Researcher: The target is the bacterial mRNA interferase RelE/StbE, and the binder is an antibody Fv.

Target: MKKIAYSRDALKTLARMPANTAKLIRSKIEQYAADPASLANNVKALKGMTGVSRLRVGDWRVVFSETGEVISIIKVAPRGNAYD

Starting design: VH: EVQLQQSGGELAKPGASVKMSCKSSGYTFNSFSIHWAKQAAGAGLEWIGYIDLSRGKIAYNAAFKGKATLAADKSSSTAYMAAAALTSEDSAVYYCARAEITRLDYWGQGTTLTVSS VL: DVLMTQAPLTLPVSLGDQASISCRSSQALLHEYFGNLVEWYLQKPGQSPALLIYKASNRASGVPDRFSGSGSGTDFTLKISRVEAEDLGVYYCFQGKKEVKTFGGGTKLEIK

Modelled complex:
């Protein structure tokens, strides 16, 4: 299971949302770290960006990178356009 | 600590092929991309392409499709660039660089290719 | 492909001068998640390029604070507040927004 590190920006965003939503997002991140295949349909690689993917959680997107044994949570953003 | 060590200079005849290497150390090779750039004498940097080791994705500048081929050997932490059907226009220094996200944060020392008739 | 146009091509300076280098892109470089995906590289004489600035305005590790980057959209600027001899070389802007990456043509910073 890879370690999870949150950026300052991601932590600020999680702190501003309803507590239940933040808990769901954190639990999905932990699920991905433990079993990436279980969320394969919710993860999309960002083209041309080394090791960077976004994880879909409801109306939210979790942008993260994977380097070695660490999953770095870069940004938590609301759904931008329907095409994300 | 992070190092990219490129193979030695090459002398080649027109029409030949070469394969140059970029050996990485000091980091988890399989989690990064290696980008390649060409710099002809007196010229600027020209981006060739990348190989994303985490996903196996390869992308090329259209100008180098058919000229350059990128590959890697994960077990030896080594990226390769081959160039085929060489002409004098291929004479240049070729650099490899590691990408974090999109930024090229560590560069090799360059491999000089000279193509002479 | 995104065209990256630098100006000037050659920038003669005296030591201690301020220097300013411009880079314009043919497309906007703002990424939804990462900001402006523009980097600046310095290639000193006889050396490999080295990262100076990433995401338009962030200095890479070990880069002195006399270097600053700014800009957004299609217009980006690198400034050196007091040029030192170790700053001489060729500066390249670079866009990472698109899958196919592009360098600018370079700006040679040299002594008058």
């Amino acid at each position: 299971m890879k370690k999870i590190a949150y950026s300052r920006d991601a932590l600020k965003t999680l702190a501003r949302m309803p507590a239940n939503t933040a808990k769901l997002i954190r639990s999905k991140i932990e699920q991905y770290a433990a079993d990436p295949a279980s969320l394969a349909n919710n993860v999309k690689a960002l083209k041309g960006m080394t090791g960077v993917s976004r994880l879909r959680v409801g109306d939210w997107r979790v942008v993260f990178s994977e380097t070695g044994e660490v999953i770095s949570i870069i940004k938590v953003a609301p759904r931008g356009n329907a095409y994300d | 600590e992070v190092q990219l060590q490129q193979s030695g200079g090459e002398l080649a005849k027109p029409g030949a092929s070469v394969k140059m290497s970029c050996k990485s150390s000091g980091y988890t090779f399989n989690s990064f991309s290696i980008h390649w750039a060409k710099q002809a004498a007196g010229a600027g940097l020209e981006w060739i392409g990348y190989i994303d080791l985490s996903r196996g994705k390869i992308a090329y500048n259209a100008a180098f499709k058919g000229k350059a081929t990128l590959a890697a050997d994960k077990s030896s932490s080594t990226a390769y660039m081959a160039a085929a059907a060489l002409t004098s226009e291929d004479s240049a220094v070729y650099y490899c660089a590691r990408a974090e996200i999109t930024r090229l944060d560590y560069w090799g020392q360059g491999t000089t290719l000279t193509v002479s008739s | 492909d995104v065209l990256m146009t630098q100006a000037p091509l050659t920038l003669p300076v005296s030591l201690g001068d301020q220097a300013s280098i411009s880079c314009r892109s043919s497309q906007a470089l703002l990424h939804e998640y990462f900001g402006n995906l523009v980097e600046w590289y310095l290639q000193k004489p006889g050396q490999s390029p080295a990262l100076l600035i990433y995401k338009a305005s962030n200095r890479a590790s070990g880069v002195p604070d006399r270097f600053s980057g700014s800009g957004s959209g299609t217009d980006f600027t690198l400034k050196i507040s007091r040029v030192e001899a170790e700053d001489l070389g060729v500066y390249y802007c670079f866009q990472g927004k698109k899958e196919v990456k592009t360098f600018g043509g370079g700006t040679k910073l040299e002594i008058k």

How does it sit?

Modeller: Every structure and binding outcome here is a prediction, with no measurement behind it. Binder residues carry HC (heavy chain) or LC (light chain), numbered sequentially along each chain; unlabelled residues are the target's.

Both chains gather around the target loop from Lys47 to Gly51. HC Ile101 makes a backbone hydrogen bond with Thr50 and, with LC Phe34, covers Met49 and Val52. To either side, HC CDR1 meets Thr67 and LC Tyr33 lies against Val63 and Ala77.

Researcher: Take HC isoleucine 101 to leucine with LC phenylalanine 34 to isoleucine. Both originals touch Met49 and Val52, and the phenylalanine also reaches Val63 and Ile74. How is predicted binding affected?

Modeller: Very negatively, and no reliable pose emerges. Reshaping two side chains on the same hydrophobic patch may spoil the fit, but their effects can't be separated here.

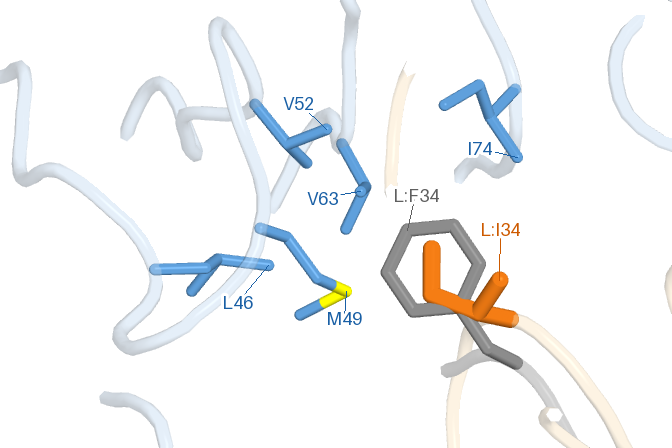
LC phenylalanine 34 to isoleucine near Met49, Val52, Val63 and Ile74, with the old side chain gray, the new orange and target residues blue. These views use one predicted model apiece and draw its polar contacts as dashes; the text goes by what most predictions agree on, which may be fewer bonds.

Researcher: Next are HC serine 31 to tryptophan, HC arginine 55 to lysine and LC tyrosine 33 to lysine. The serine contacts Thr67 and Gly68, the arginine hydrogen-bonds to Val52 and Ser53, and the tyrosine covers Val63 and Ala77. What is the expected affinity change?

Modeller: A large decrease, with no dependable placement. Lysine offers fewer hydrogen-bonding options than arginine and lacks tyrosine's flat face, while tryptophan adds bulk. Any could contribute.

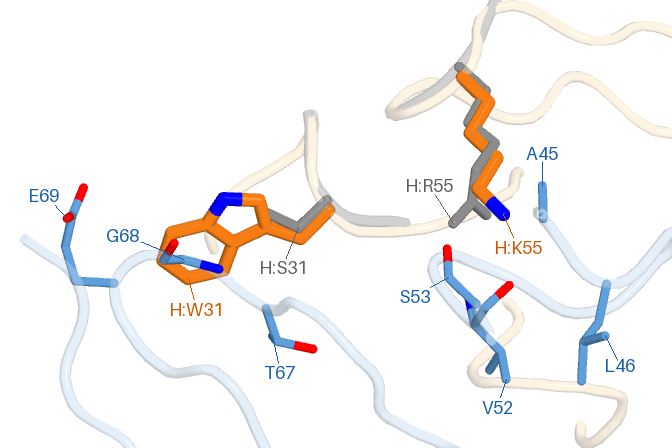
HC serine 31 to tryptophan and arginine 55 to lysine, overlaid on the earlier pose near Val52, Ser53, Thr67 and Gly68.

Researcher: LC Leu37 only grazes Met49. How would modelled binding shift with LC leucine 37 to phenylalanine?

Modeller: It would likely weaken. The ring does rest against Met49, so contacts alone don't explain the loss; perhaps it crowds its neighbours.

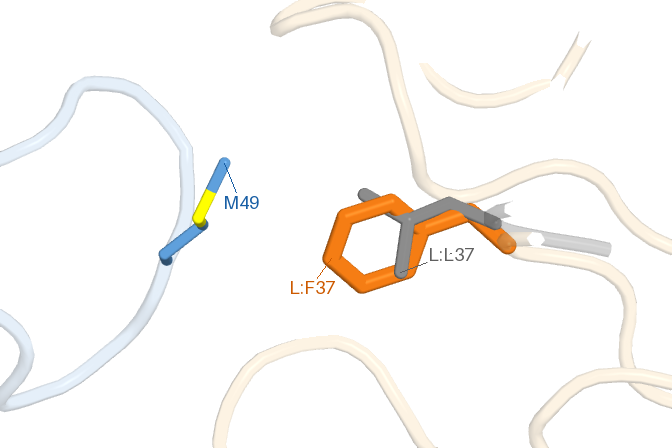
LC leucine 37 to phenylalanine beside Met49.

Researcher: Consider HC alanine 99 to isoleucine, LC tyrosine 33 to valine and LC phenylalanine 34 to leucine. The alanine brushes Thr50, and the rings span Met49, Val52, Val63, Ile74 and Ala77. Does the predicted association become less stable?

Modeller: Yes, much less, and the pose is uncertain. Shrinking adjacent rings may leave hydrophobic surface uncovered, or the isoleucine may crowd Thr50.

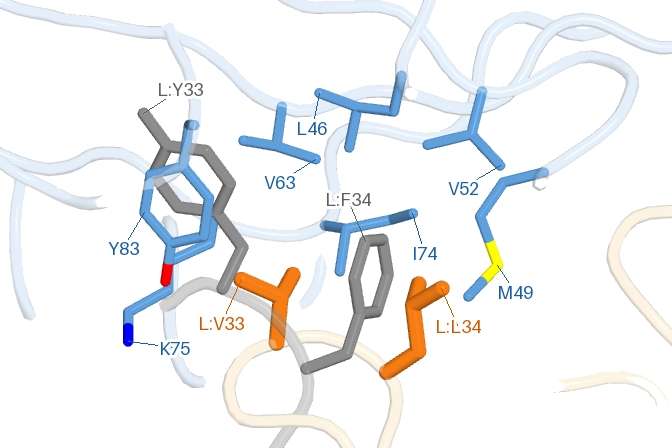
LC tyrosine 33 to valine and phenylalanine 34 to leucine near Met49, Val63 and Ile74.

Researcher: Now LC phenylalanine 34 to isoleucine alone, replacing the ring against Met49, Val52, Val63 and Ile74. True or false: predicted binding falls below that of the starting design, still the best so far.

Modeller: False; it is predicted to bind better, and we keep the mutation. LC Ile34 touches Met49 and Ile74. Elsewhere, HC Arg55 gains a hydrogen bond to the Leu46 backbone and LC Glu32 meets Tyr83, while HC Tyr50 eases off Gly48. A compact side chain may let the loops settle differently. The earlier paired loss therefore points to HC Leu101, alone or in combination.

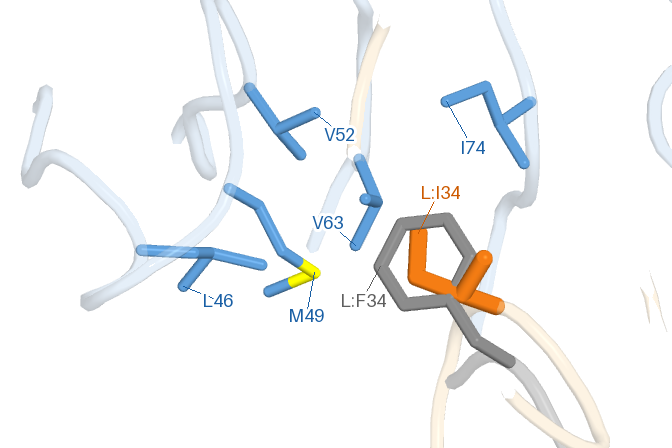
LC phenylalanine 34 to isoleucine among Leu46, Met49, Val52, Val63 and Ile74.

Researcher: How is computed binding affected by HC threonine 28 to valine, LC tyrosine 33 to asparagine and LC glycine 96 to aspartate? The threonine skims Gly68, the glycine skims Gly48, and the tyrosine now contacts Val63, Lys75 and Ala77.

Modeller: Very negatively, with no convincing pose. Losing the ring is a plausible cause, though aspartate could also be awkward where glycine took so little room.

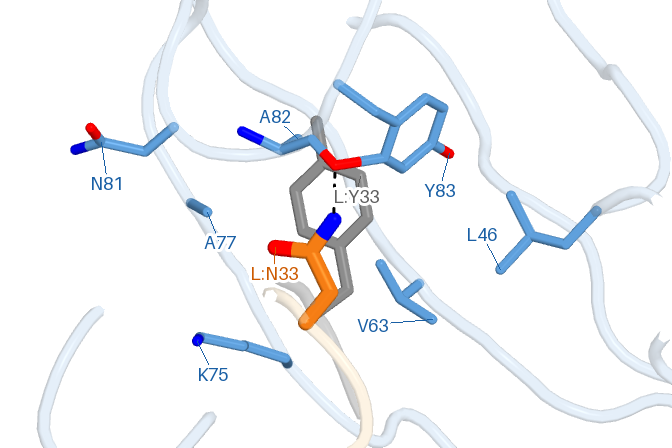
LC tyrosine 33 to asparagine near Val63, Lys75 and Ala77.

Researcher: What affinity change is expected from HC phenylalanine 32 to tyrosine, glutamate 100 to tyrosine and threonine 102 to serine? The phenylalanine rests on Thr67, the glutamate hardly reaches it, and the threonine touches Met49.

Modeller: None to speak of, so we leave them out. Both tyrosines contact Thr67, and HC Tyr100 hydrogen-bonds to Ser65. However, HC Ser102 lets go of Met49, HC Ile101 loses a backbone bond to Thr50, and LC Glu32 leaves Tyr83. Gains and losses may cancel.

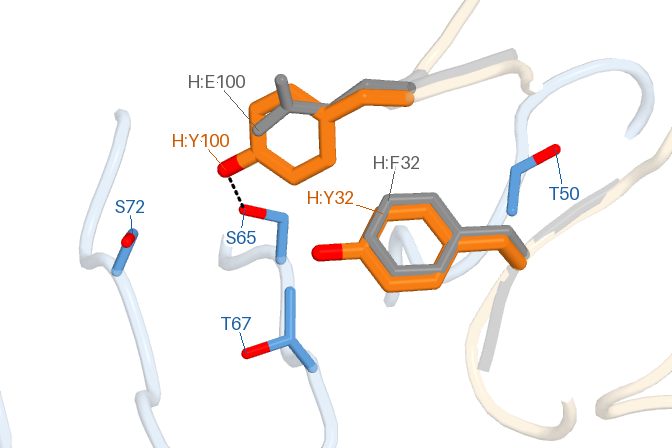
HC glutamate 100 to tyrosine and phenylalanine 32 to tyrosine near Ser65 and Thr67.

Researcher: HC Ser31 touches Thr67 and hydrogen-bonds to the Gly68 backbone. How would predicted binding shift with HC serine 31 to asparagine?

Modeller: It would probably not shift, so serine stays. Asparagine still touches Thr67 and bonds to that residue's backbone instead, apparently an even trade.

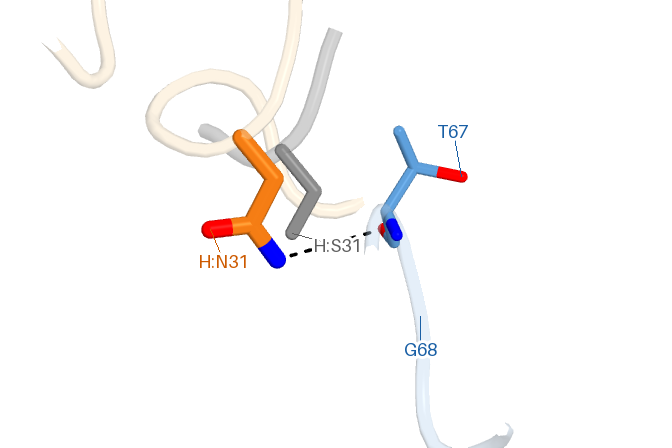
HC serine 31 to asparagine beside Thr67 and Gly68.

Researcher: Take LC glutamate 32 to proline, tyrosine 33 to arginine and isoleucine 34 to leucine. The originals contact Tyr83, the Val63 and Ala77 surface, and Met49 and Ile74, respectively. Is the modelled complex less stable?

Modeller: Yes, far less, without a trustworthy pose. Proline may distort the loop. Every variant so far that replaces LC Tyr33 has lost its pose, though always with other mutations present.

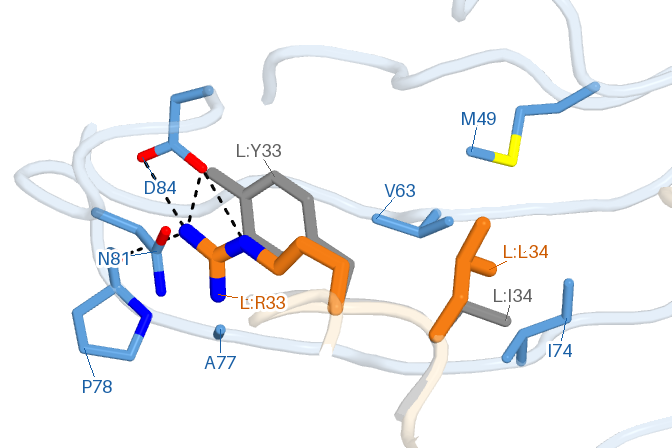
LC tyrosine 33 to arginine and isoleucine 34 to leucine near Met49, Val63, Ile74 and Ala77.

Researcher: HC Ser33 hydrogen-bonds to Thr50, and LC Glu32 leans on Tyr83. True or false: with HC serine 33 to tyrosine and LC glutamate 32 to threonine, predicted binding trails the best design so far.

Modeller: True, it is expected to bind less well. The threonine retains Tyr83 and the tyrosine spreads across Gly48, Met49 and Thr50, but HC Arg55 loses its bonds to the Leu46 and Met49 backbones. The bulky ring may displace it.

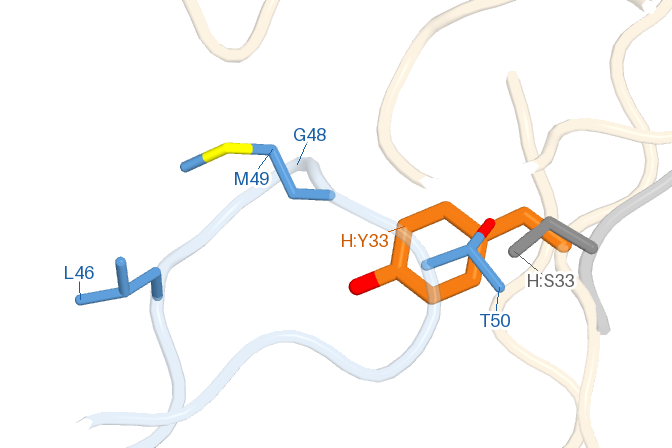
HC serine 33 to tyrosine near Gly48, Met49 and Thr50.

Researcher: How is predicted binding affected by HC serine 33 to alanine, which removes the hydroxyl bonded to Thr50?

Modeller: It isn't, really, and we retain serine. Alanine still touches Thr50, although HC Ile101 loses a backbone bond there. Small size seems more important than the hydroxyl.

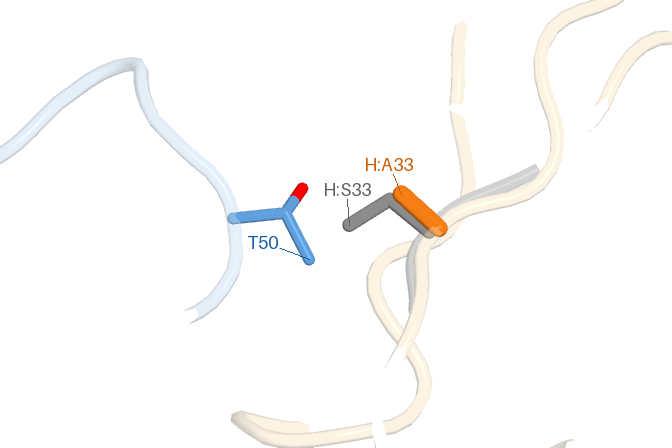
HC serine 33 to alanine beside Thr50.

Researcher: What is the expected affinity change for HC phenylalanine 32 to tyrosine with LC glutamate 32 to tyrosine? The originals rest on Thr67 and Tyr83, respectively.

Modeller: An increase, making this the best design so far. HC Tyr32 keeps Thr67. LC Tyr32 lies against Ala77 and Asn81, hydrogen-bonds to Asn81, and bonds through its backbone to Lys75. That suggests the LC mutation helps by combining a ring with a polar tip, but it isn't isolated.

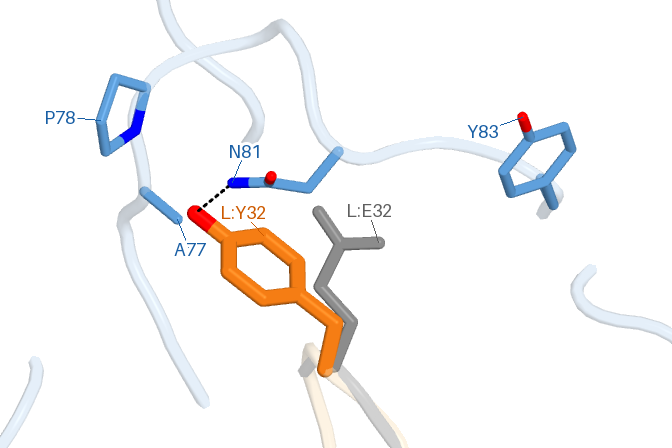
LC glutamate 32 to tyrosine near Ala77, Pro78, Asn81 and Tyr83.

Researcher: HC Tyr50 now just brushes Gly48, and HC Glu100 brushes Thr50 and Thr67. How would computed binding shift with HC tyrosine 50 to leucine and glutamate 100 to valine?

Modeller: It would likely weaken. Leucine makes no lasting contact, and valine scarcely reaches Thr67. HC Arg55 loses Gly51, HC Ile101 a backbone bond to Thr50, and LC Tyr32 its contact with Ala77. The originals may be supporting their neighbours.

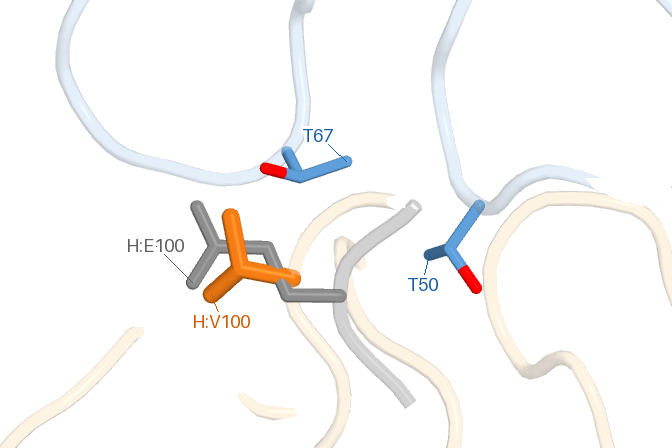
HC glutamate 100 to valine near Thr50 and Thr67.

Researcher: Consider HC tyrosine 32 to threonine, HC isoleucine 101 to leucine and LC histidine 31 to asparagine. The tyrosine covers Thr67, the other two touch Met49, and the isoleucine also holds Thr50 and Val52. Is the predicted association less stable?

Modeller: Yes, markedly. Leucine keeps Val52 and the backbone pairing with Thr50 but loses Met49, which asparagine only grazes. Threonine leaves Thr67, as does HC Ser31, and LC Tyr32 shifts from Lys75 and Asn81 to Pro78 and Gly80. Uncovering both Met49 and Thr67 is the likely cost.

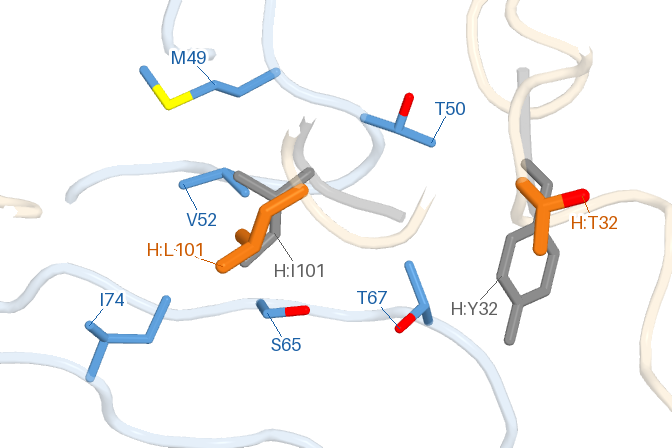
HC isoleucine 101 to leucine and tyrosine 32 to threonine near Met49, Thr50, Val52 and Thr67.

Researcher: Take HC serine 31 to tyrosine, serine 33 to glycine and aspartate 52 to asparagine. The serines contact Thr67 and Thr50, respectively; the aspartate has no consistent partner. True or false: predicted binding drops below the best design so far.

Modeller: False; it is predicted to bind better, and all three stay. HC Tyr31 lies along Glu66, Thr67 and Gly68 and hydrogen-bonds to Lys2. Glycine hardly meets Thr50, but HC Asn52 touches it and bonds to the Met49 backbone, perhaps using the freed space. LC Tyr32 and LC Tyr33 gain backbone partners at Pro78 and Gly80, while HC Arg55 loses Met49, Gly51 and Val52. No single mutation can take the credit.

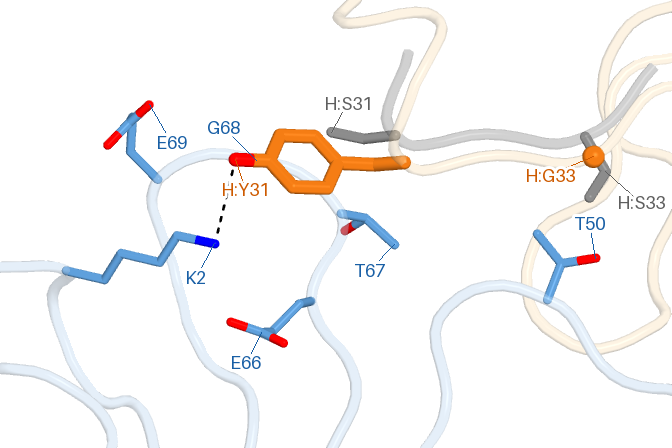
HC serine 31 to tyrosine and serine 33 to glycine near Lys2, Thr50, Glu66, Thr67 and Gly68.

Researcher: Which design is best overall?

Modeller: That last variant, combining HC Tyr31, Tyr32, Gly33 and Asn52 with LC Tyr32 and Ile34. Its predicted binding is far better than the starting design's, with moderate confidence in the interface.

Final design: VH: EVQLQQSGGELAKPGASVKMSCKSSGYTFNYYGIHWAKQAAGAGLEWIGYINLSRGKIAYNAAFKGKATLAADKSSSTAYMAAAALTSEDSAVYYCARAEITRLDYWGQGTTLTVSS VL: DVLMTQAPLTLPVSLGDQASISCRSSQALLHYYIGNLVEWYLQKPGQSPALLIYKASNRASGVPDRFSGSGSGTDFTLKISRVEAEDLGVYYCFQGKKEVKTFGGGTKLEIK

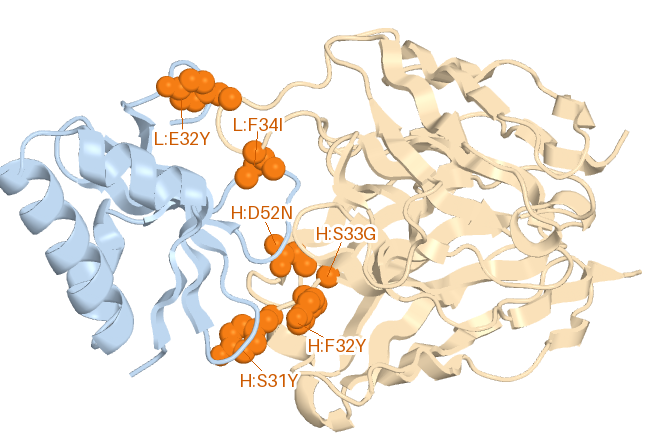
The final complex, with the target pale blue, the binder pale orange and side chains differing from the start as orange spheres.

Researcher: What does this target want from a binder?

Modeller: The predictions favor compact hydrophobic cover around Met49, from HC Ile101 and LC Ile34, with LC His31 alongside. The backbone from Gly48 to Thr50 takes hydrogen bonds from LC Lys101, HC Asn52 and the HC Ile101 backbone, and HC position 33 seems best kept small.

On the flanks they favor tyrosines that both pack and hydrogen-bond: HC Tyr31 beside HC Tyr32 at Thr67, LC Tyr32 near Pro78, and LC Tyr33 across Arg61, Val63 and Ala77, reaching Asp84.

They disfavor phenylalanine at LC position 37. Evidence from combined mutations also argues against replacing LC Tyr33, putting leucine at HC position 101, losing the ring at HC position 32, or assuming that lightly touching residues such as HC Tyr50 and HC Glu100 are expendable.